# Mutating a nanobody against a bacterial anti-sigma-factor antagonist

The target was a bacterial anti-sigma-factor antagonist, or possibly one domain of it. Its binding site lay across helices and adjoining loops, and the binder was a nanobody of 117 residues. All structures and outcomes here come from computational prediction and may differ from real binding.

Target sequence: MECTVTHAGSNVHFTVTGKIDEQGAEELKARFLSLDRSAITDAIFDFSDVPHIGSAGIGKLLLFYKELAVSGGVIRIENVSPALYDLFAVLRLDSIFSISKG

Starting nanobody: EVQLVESGGGLVQPGGSLRLSCAASGGTDATDDVGWFRQAPGKEREFVAAIFADYGYIAYADSVKGRFTISADNSKNTAYLQMNSLKPEDTAVYYCAKFGSSGDFDWGQGTLVTVSS

Modelled complex:
């Protein structure tokens, strides 16, 4: 899994490429924890090149959600494949993340 | 591959209670990321509840909120669904599901719950 992080003010964009398995989830966590989370209003994850996400990846997104919520920040997940969108909807994760299809 | 075995189903009167168990074996990850689904005769399988215990996430279908409680016991590799105030419309085969590392669900065999006087 590869992840490129770019900043636009208080918006932080995570361009993610590849499957978010157990190793990918730890890599994503490391990138997130390297940031000043109190300065983030929007963490935007671009999933256009993410074919799969496992339970560890979802768990890390939940961790990021709790971290950002302390300071009022939100998580957006964009360009999600139809399959991943349905997965998030089944698990009711669209109630806590802003999720859009690609 | 994880194997899931549901238990605790049975016949219960309206207003009664049951506790379903989902024992997990196999796999290399924590087993407390579990969902419960149900399928009534002639209907599609529907979501009931999900837990990601290490992350404090719990979700319920609107039809069961306040009546059902999902929990997990990592020391026993077991998830539970406590069902209170049962109604005839809760009659279904209940399945537990583990969300796997590759994005697929692993399903149990199901346990029948019948709510009838």
């Amino acid at each position: 899994m590869e992840c490129t992080v770019t900043h636009a003010g208080s918006n932080v964009h995570f361009t993610v490429t590849g499957k978010i398995d157990e190793q990918g989830a730890e890599e994503l966590k490391a990138r997130f924890l390297s940031l000043d989370r109190s300065a983030i209003t929007d963490a935007i994850f671009d999933f256009s090149d993410v074919p799969h996400i496992g339970s560890a990846g979802i768990g890390k997104l939940l961790l990021f959600y709790k971290e950002l919520a302390v300071s009022g920040g939100v998580i957006r997940i964009e360009n999600v494949s139809p399959a991943l969108y349905d997965l998030f909807a089944v698990l009711r994760l669209d109630s806590i993340f802003s999720i859009s299809k690609g | 591959e994880v194997q899931l075995v549901e238990s605790g189903g049975g016949l219960v009167q309206p207003g009664g209670s049951l506790r379903l168990s989902c024992a997990a074996s196999g796999g290399t990850d924590a087993t407390d990321d579990v969902g419960w689904f149900r399928q009534a005769p002639g209907k599609e399988r529907e979501f009931v509840a999900a837990i990601f215990a290490d992350y404090g996430y719990i979700a319920y279908a609107d039809s069961v909120k306040g009546r059902f409680t999902i929990s997990a016991d990592n020391s026993k590799n077991t998830a539970y669904l406590q069902m209170n105030s049962l109604k005839p419309e809760d009659t279904a085969v209940y399945y537990c599901a583990k969300f796997g590392s590759s994005g697929d669900f692993d399903w149990g065999q199901g346990t029948l719950v019948t709510v009838s006087s």

Residues are numbered sequentially along each chain, without an antibody numbering scheme. The target site combined a hydrophobic surface (Ile58, Leu62, Leu63, Leu87, Val90, Leu91, Leu93, Ile96) with small residues (Gly54, Ser55, Ala56, Gly59), acidic Asp21 and Glu22, and basic Lys60, Lys66 and Arg92. Each trial mutated the best design so far, initially the starting nanobody, and was compared with it.

## Trial 1: G100Y/S101I

Both mutations lay in the binder's CDR3, where Gly100 formed a backbone-to-backbone hydrogen bond with target Ser55, and Ser101 grazed target Asp21, Gly54 and Ser55. Predicted binding was far weaker, and the pair was discarded. The variant could not be placed reliably on the target. Two bulkier side chains may have crowded this spot, but their effects could not be separated.

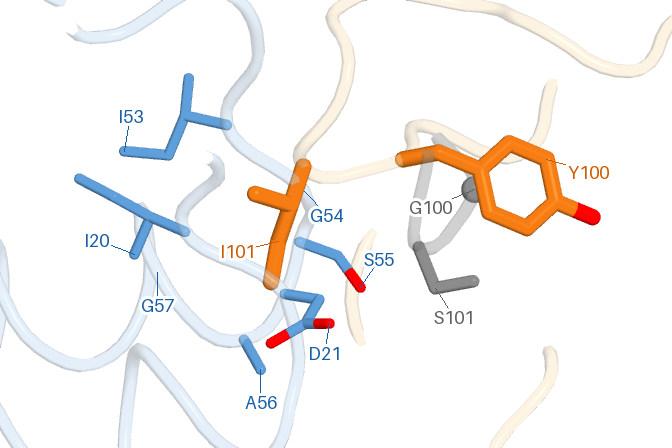
G100Y/S101I laid onto the earlier pose near target Asp21, Gly54 and Ser55, with old side chains in gray, new ones in orange and target residues in blue. Throughout, dashed lines are the polar contacts of just the one model drawn; some don't hold up in repeat predictions, and the text doesn't count them.

## Trial 2: A50D

Binder Ala50, in CDR2, made only marginal contact with target Leu91. With aspartate there, the design ranked far lower and was dropped. No dependable pose emerged, plausibly because a charge beside leucine would lose water without gaining a polar partner.

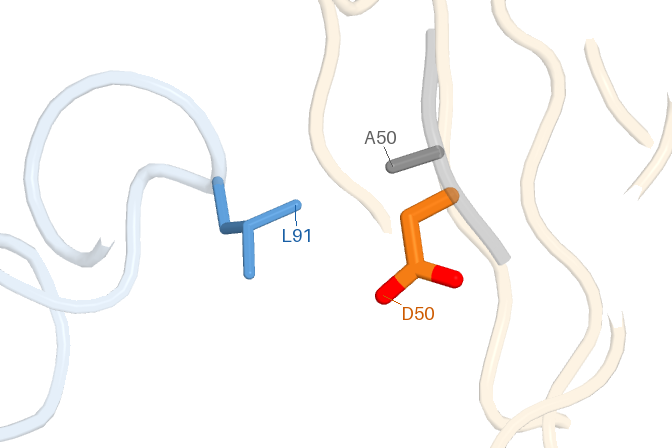
A50D beside target Leu91.

## Trial 3: D29H

In the binder's CDR1, Asp29 sat close to the like charge of target Glu22. Histidine left predicted affinity essentially unchanged and was not kept. It made no stable target contact, and the repulsion it removed had probably mattered little.

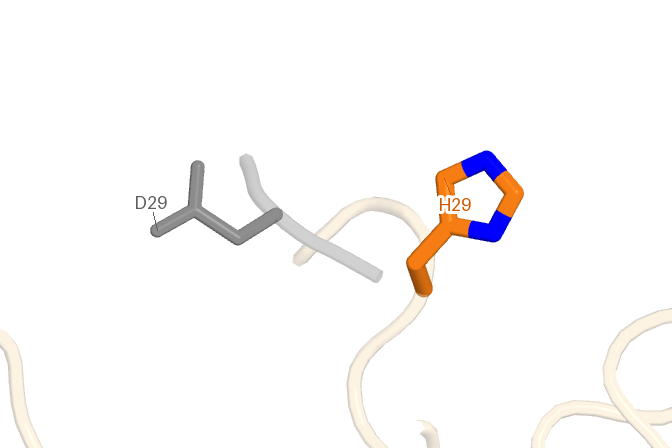
D29H with the old binder laid onto the new pose and no target residue close enough to draw.

## Trial 4: Y55R

The binder's CDR2 residue Tyr55 rested against target Gly59 and Leu62 and hydrogen-bonded to Lys60. The predicted effect of arginine was strongly negative, so tyrosine stayed. The variant's position on the target was uncertain. Arginine probably suited the site poorly because it replaced a flat ring with a positive charge near target Lys60 and Lys66.

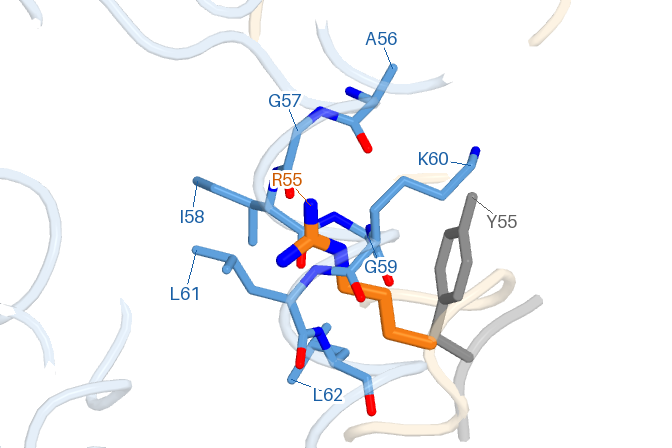
Y55R laid onto the earlier pose near target Gly59, Lys60 and Leu62.

## Trial 5: F99N

Binder Phe99, in CDR3, lay against target Gly54, Ser55, Ile58 and Leu87. Predicted affinity fell with asparagine, and the mutation was rejected. Asn99 retained only the Leu87 contact, although the backbone of binder Tyr55 gained a hydrogen bond to target Lys66. A short polar side chain appeared to cover this largely nonpolar patch poorly.

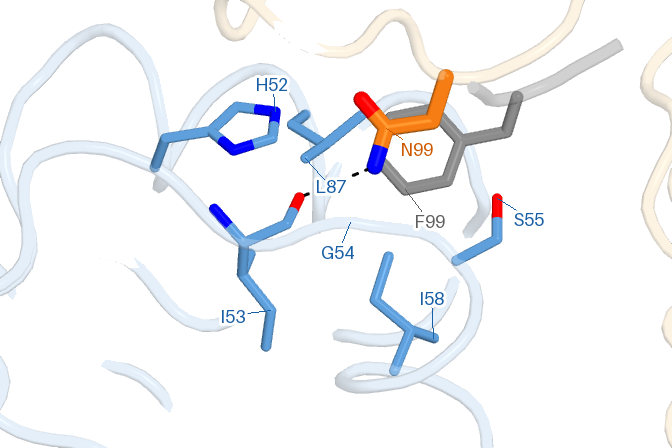
F99N among target Gly54, Ser55, Ile58 and Leu87.

## Trial 6: T28N

Thr28, in the binder's CDR1, had no persistent contact with the target. The asparagine variant ranked about level and was set aside. Asn28 also stayed clear of the target, which likely explained the neutral result, despite a new contact between binder Tyr55 and target Leu63.

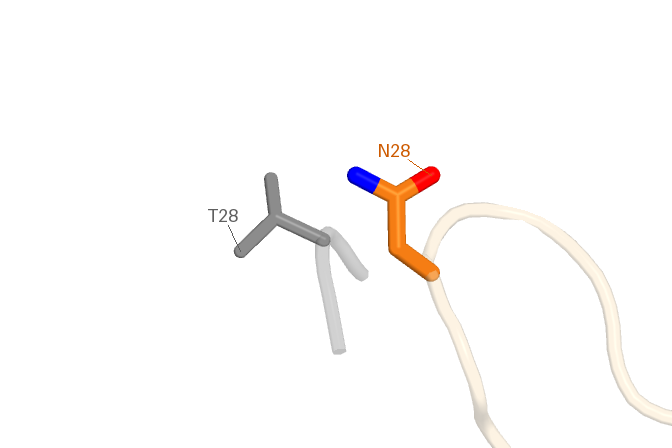
T28N with the old binder laid onto the new pose and no target residue within drawing range.

## Trial 7: Y55W

Tryptophan replaced binder Tyr55, which touched target Gly59 and Leu62 and hydrogen-bonded to Lys60. The mutation was expected to reduce affinity and was not adopted. With no reliable pose, the reason was uncertain, though the larger ring may have fitted less well against the helix.

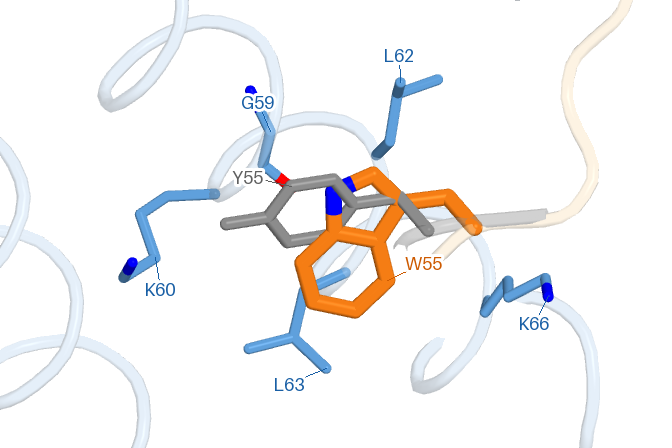
Y55W near target Gly59, Lys60, Leu62, Leu63 and Lys66.

## Trial 8: Y57F

Binder Tyr57, in CDR2, contacted target Leu62, Leu93 and Ile96 and hydrogen-bonded to the backbone of Leu91 and Arg92. Predicted binding was weaker with phenylalanine, so tyrosine was retained. Phe57 preserved the hydrophobic contacts but lost the hydrogen bonds. Since the two residues differ only by a hydroxyl, that group probably helped anchor the ring to the target backbone.

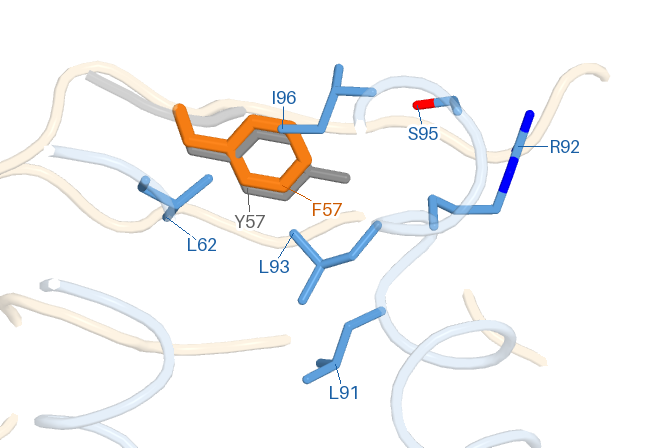
Y57F beside target Leu62, Leu91, Arg92, Leu93 and Ile96.

## Trial 9: G100L

Leucine alone replaced binder Gly100, whose backbone bonded to that of target Ser55. Predicted affinity rose, and this became the best design so far.

Leu100 kept the backbone bond without adding side-chain contacts. Elsewhere, binder Phe47 reached target Val90, the backbone of binder Tyr55 bonded to target Lys66, and binder Phe99 gained a contact with target Leu91 as binder Phe105 lost one. The benefit may have been indirect, since replacing glycine restricts a loop's flexibility.

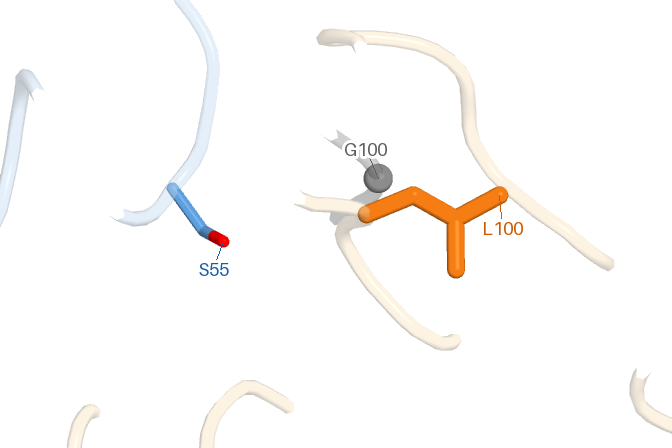
G100L next to target Ser55.

## Trial 10: Y55K

Binder Tyr55 now lay against target Gly59 and Leu62, with its backbone bonded to Lys66. Lysine lowered predicted affinity sharply and was discarded. As with arginine, no trustworthy pose was found, again suggesting that a flexible, positive side chain was a poor substitute for the ring near the target's lysines.

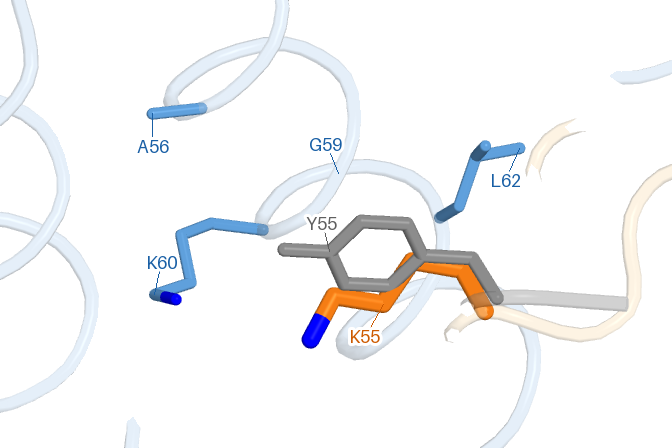
Y55K near target Gly59, Lys60 and Leu62.

## Trial 11: L100M/S102N

In the binder's CDR3, Leu100 held the backbone bond to target Ser55, while Ser102 lightly brushed target His52 and Gly54. The combined predicted effect was neutral, and neither mutation was carried forward. Met100 kept that bond and added another from its backbone to Ser55, Asn102 only skimmed Gly54, and binder Tyr55 reached target Leu63. These small changes apparently brought no net benefit.

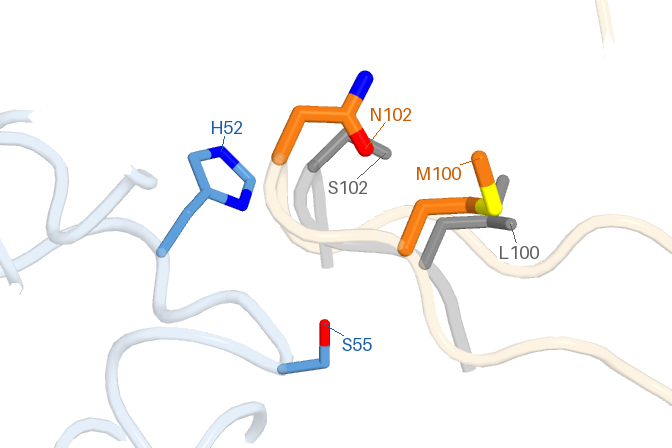
L100M/S102N near target His52 and Ser55.

## Trial 12: D33G/S101D

Binder Asp33, in CDR1, touched target Ser55, and the backbone of binder Ser101 was by now hydrogen-bonded to the same residue. Together the mutations were expected to enhance affinity, and both entered the best design so far.

Gly33 had no lasting target contact. Asp101 lay against target Glu22, despite their like charges, and hydrogen-bonded to the backbone of Ala56. Binder Tyr55 gained target Leu63 but lost its bond to Lys66. The new bond to Ala56 or the removal of Asp33 could have helped, but neither mutation was tested alone.

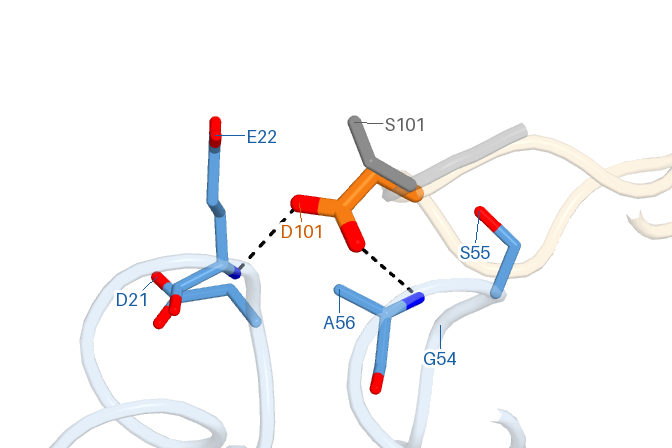
S101D near target Asp21, Glu22, Ser55 and Ala56.

## Trial 13: Y57L

Leucine replaced binder Tyr57, which bridged target Leu62, Leu93 and Ile96 and the backbone of Leu91 and Arg92. The variant ranked far lower and was abandoned. It had no well-defined pose. Phenylalanine had cost less in an earlier design, suggesting that the aromatic ring mattered as well as the hydroxyl.

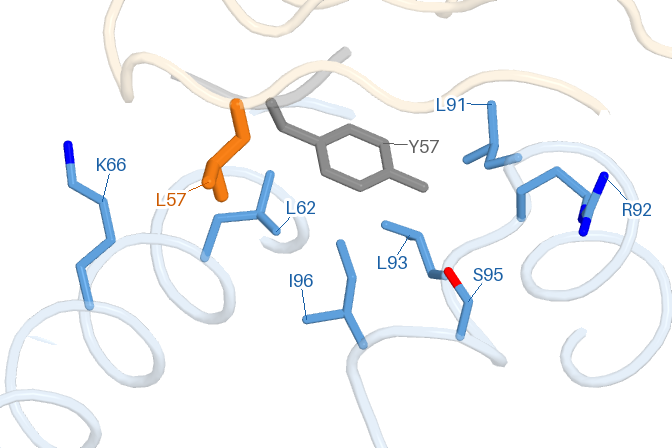
Y57L near target Leu62, Leu91, Arg92, Leu93 and Ile96.

## Trial 14: Y55W

Tryptophan was tried in the updated design, where binder Tyr55 contacted target Gly59, Leu62 and Leu63. The predicted effect was negative, and tyrosine remained. Trp55 touched the same residues, so the contacts did not explain the loss.

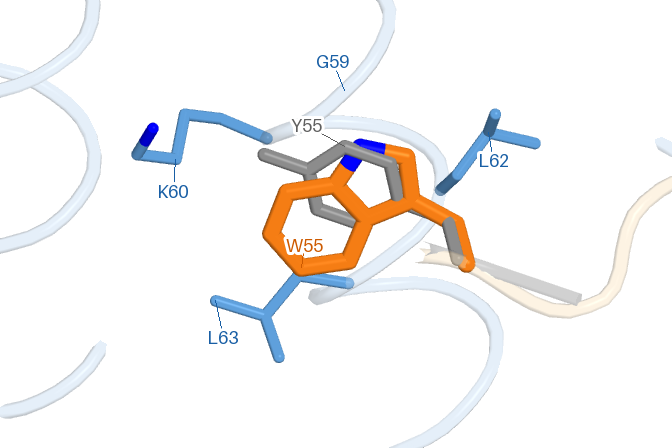
Y55W beside target Gly59, Lys60, Leu62 and Leu63.

## Trial 15: L100S

Serine replaced binder Leu100, which still engaged target Ser55 through its backbone. Predicted binding hardly changed, and leucine was kept. Ser100 preserved the bond, and binder Phe105 gained a contact with target Val90. Leucine's hydrophobic bulk therefore seemed unnecessary here.

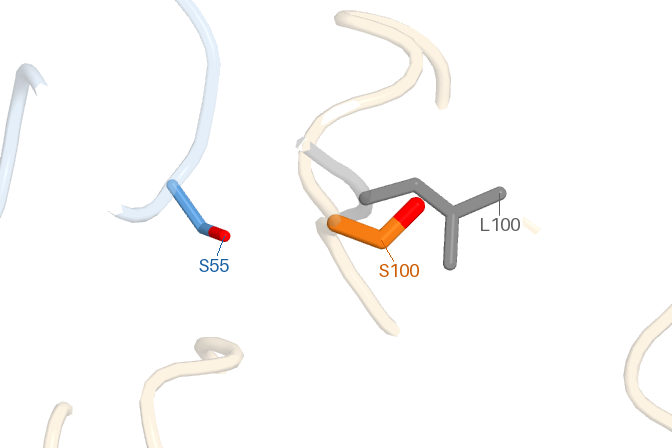
L100S next to target Ser55.

## Trial 16: L100N

Asparagine was placed at the same binder position, where the only contact of Leu100 was its backbone bond to target Ser55. The design ranked higher and became the best design so far. Asn100 made the same bond, leaving the gain unexplained by contacts. An effect on loop conformation was possible, but polarity alone was an unlikely cause, since serine had been neutral.

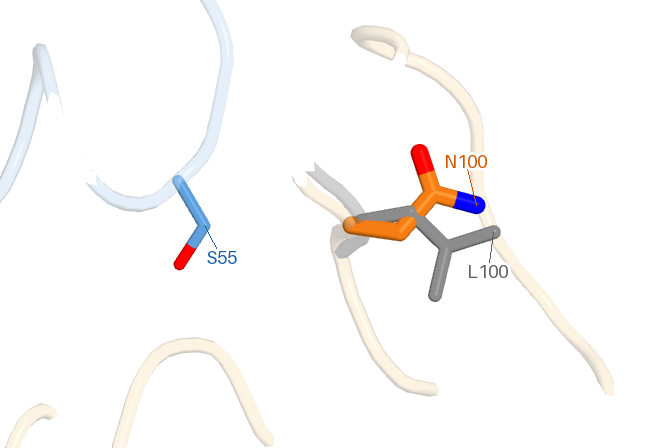
L100N next to target Ser55.

## Trial 17: F99L

Binder Phe99 now touched target Gly54, Ser55, Ile58, Leu87 and Leu91, with its backbone bonded to Ser55. Predicted binding was stronger with leucine, which was carried forward.

Leu99 kept the bond and the contacts with Gly54, Ser55 and Leu87, but no longer reached Ile58 or Leu91. Binder Phe47, Phe52 and Tyr55 gained interactions with target Val90, Ser55 and Lys60, respectively. Binder Asp101 lost its bond to target Ala56, and binder Phe105 its contact with target Leu91. A smaller, still hydrophobic side chain may have let the surrounding interface settle more favorably.

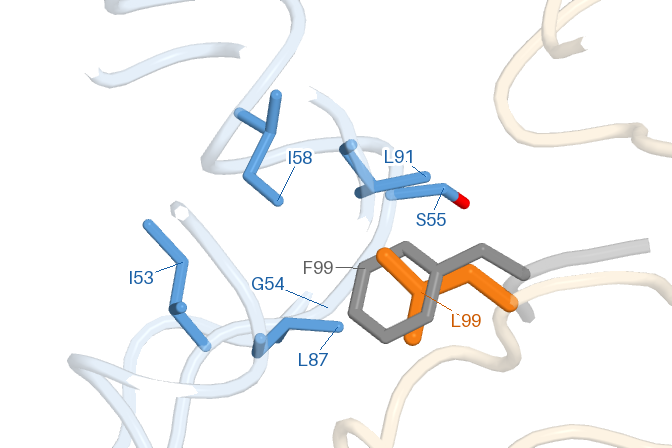
F99L among target Gly54, Ser55, Ile58, Leu87 and Leu91.

## Trial 18: L99Q

Glutamine replaced binder Leu99, which lay against target Gly54, Ser55 and Leu87 and bonded to Ser55 through its backbone. Predicted affinity fell, so leucine stayed. Gln99 retained these interactions and added a hydrogen bond to the backbone of target Ile53. Binder Phe105 regained target Leu91, while binder Phe47 lost target Val90. As asparagine had also suggested, burying a polar amide here probably carried a cost, which the extra bond did not repay.

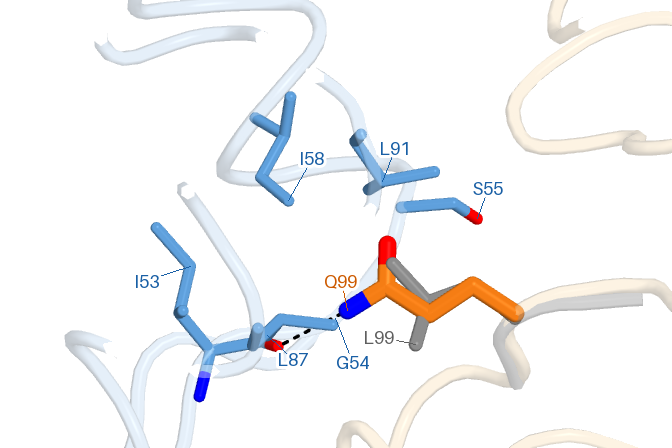
L99Q among target Ile53, Gly54, Ser55 and Leu87.

## The final design: D33G/F99L/G100N/S101D

The best design overall came from trial 17. It ranked far higher than the starting nanobody, and its interface was predicted with confidence.

Final nanobody: EVQLVESGGGLVQPGGSLRLSCAASGGTDATDGVGWFRQAPGKEREFVAAIFADYGYIAYADSVKGRFTISADNSKNTAYLQMNSLKPEDTAVYYCAKLNDSGDFDWGQGTLVTVSS

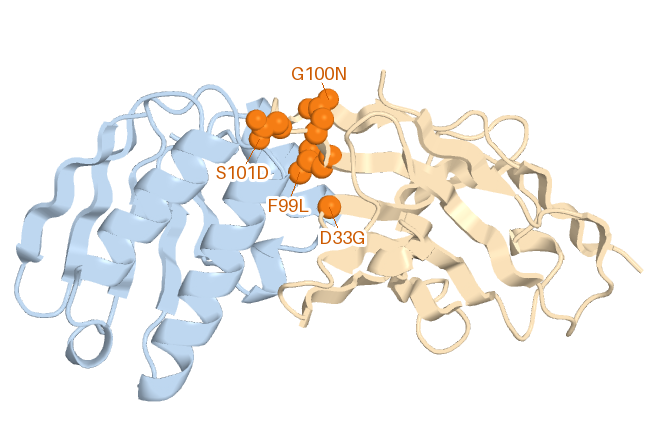
The whole final complex, with the target in pale blue, the binder in pale orange and side chains that differ from the start as orange spheres.

## What the predictions favor against this target

The predictions favored tyrosine at two CDR2 positions of the binder. Tyr55 covered target Gly59, Leu62 and Leu63 and hydrogen-bonded to Lys60 and Lys66. Tyr57 combined contacts to target Leu62, Leu93 and Ile96 with hydrogen bonds to the backbone of Leu91, Arg92 and Leu93. Binder Phe37, Phe47, Phe52, Ala59 and Phe105 supplied further nonpolar contacts but were never varied.

In the binder's CDR3, position 99 did best with a medium-sized hydrophobic side chain, leucine, facing target Gly54, Ser55 and Leu87. Position 100 bonded to target Ser55 through its backbone and accepted several side chains, with asparagine ranking highest. Binder Asp101 ended up against target Asp21 and Glu22, bonded to the latter's backbone, but it was supported only in combination with Gly33.

The predictions argued against positive charge or tryptophan at binder position 55, loss of the hydroxyl or ring at 57, polar amides at 99, aspartate at 50, and the bulky Tyr100/Ile101 pair.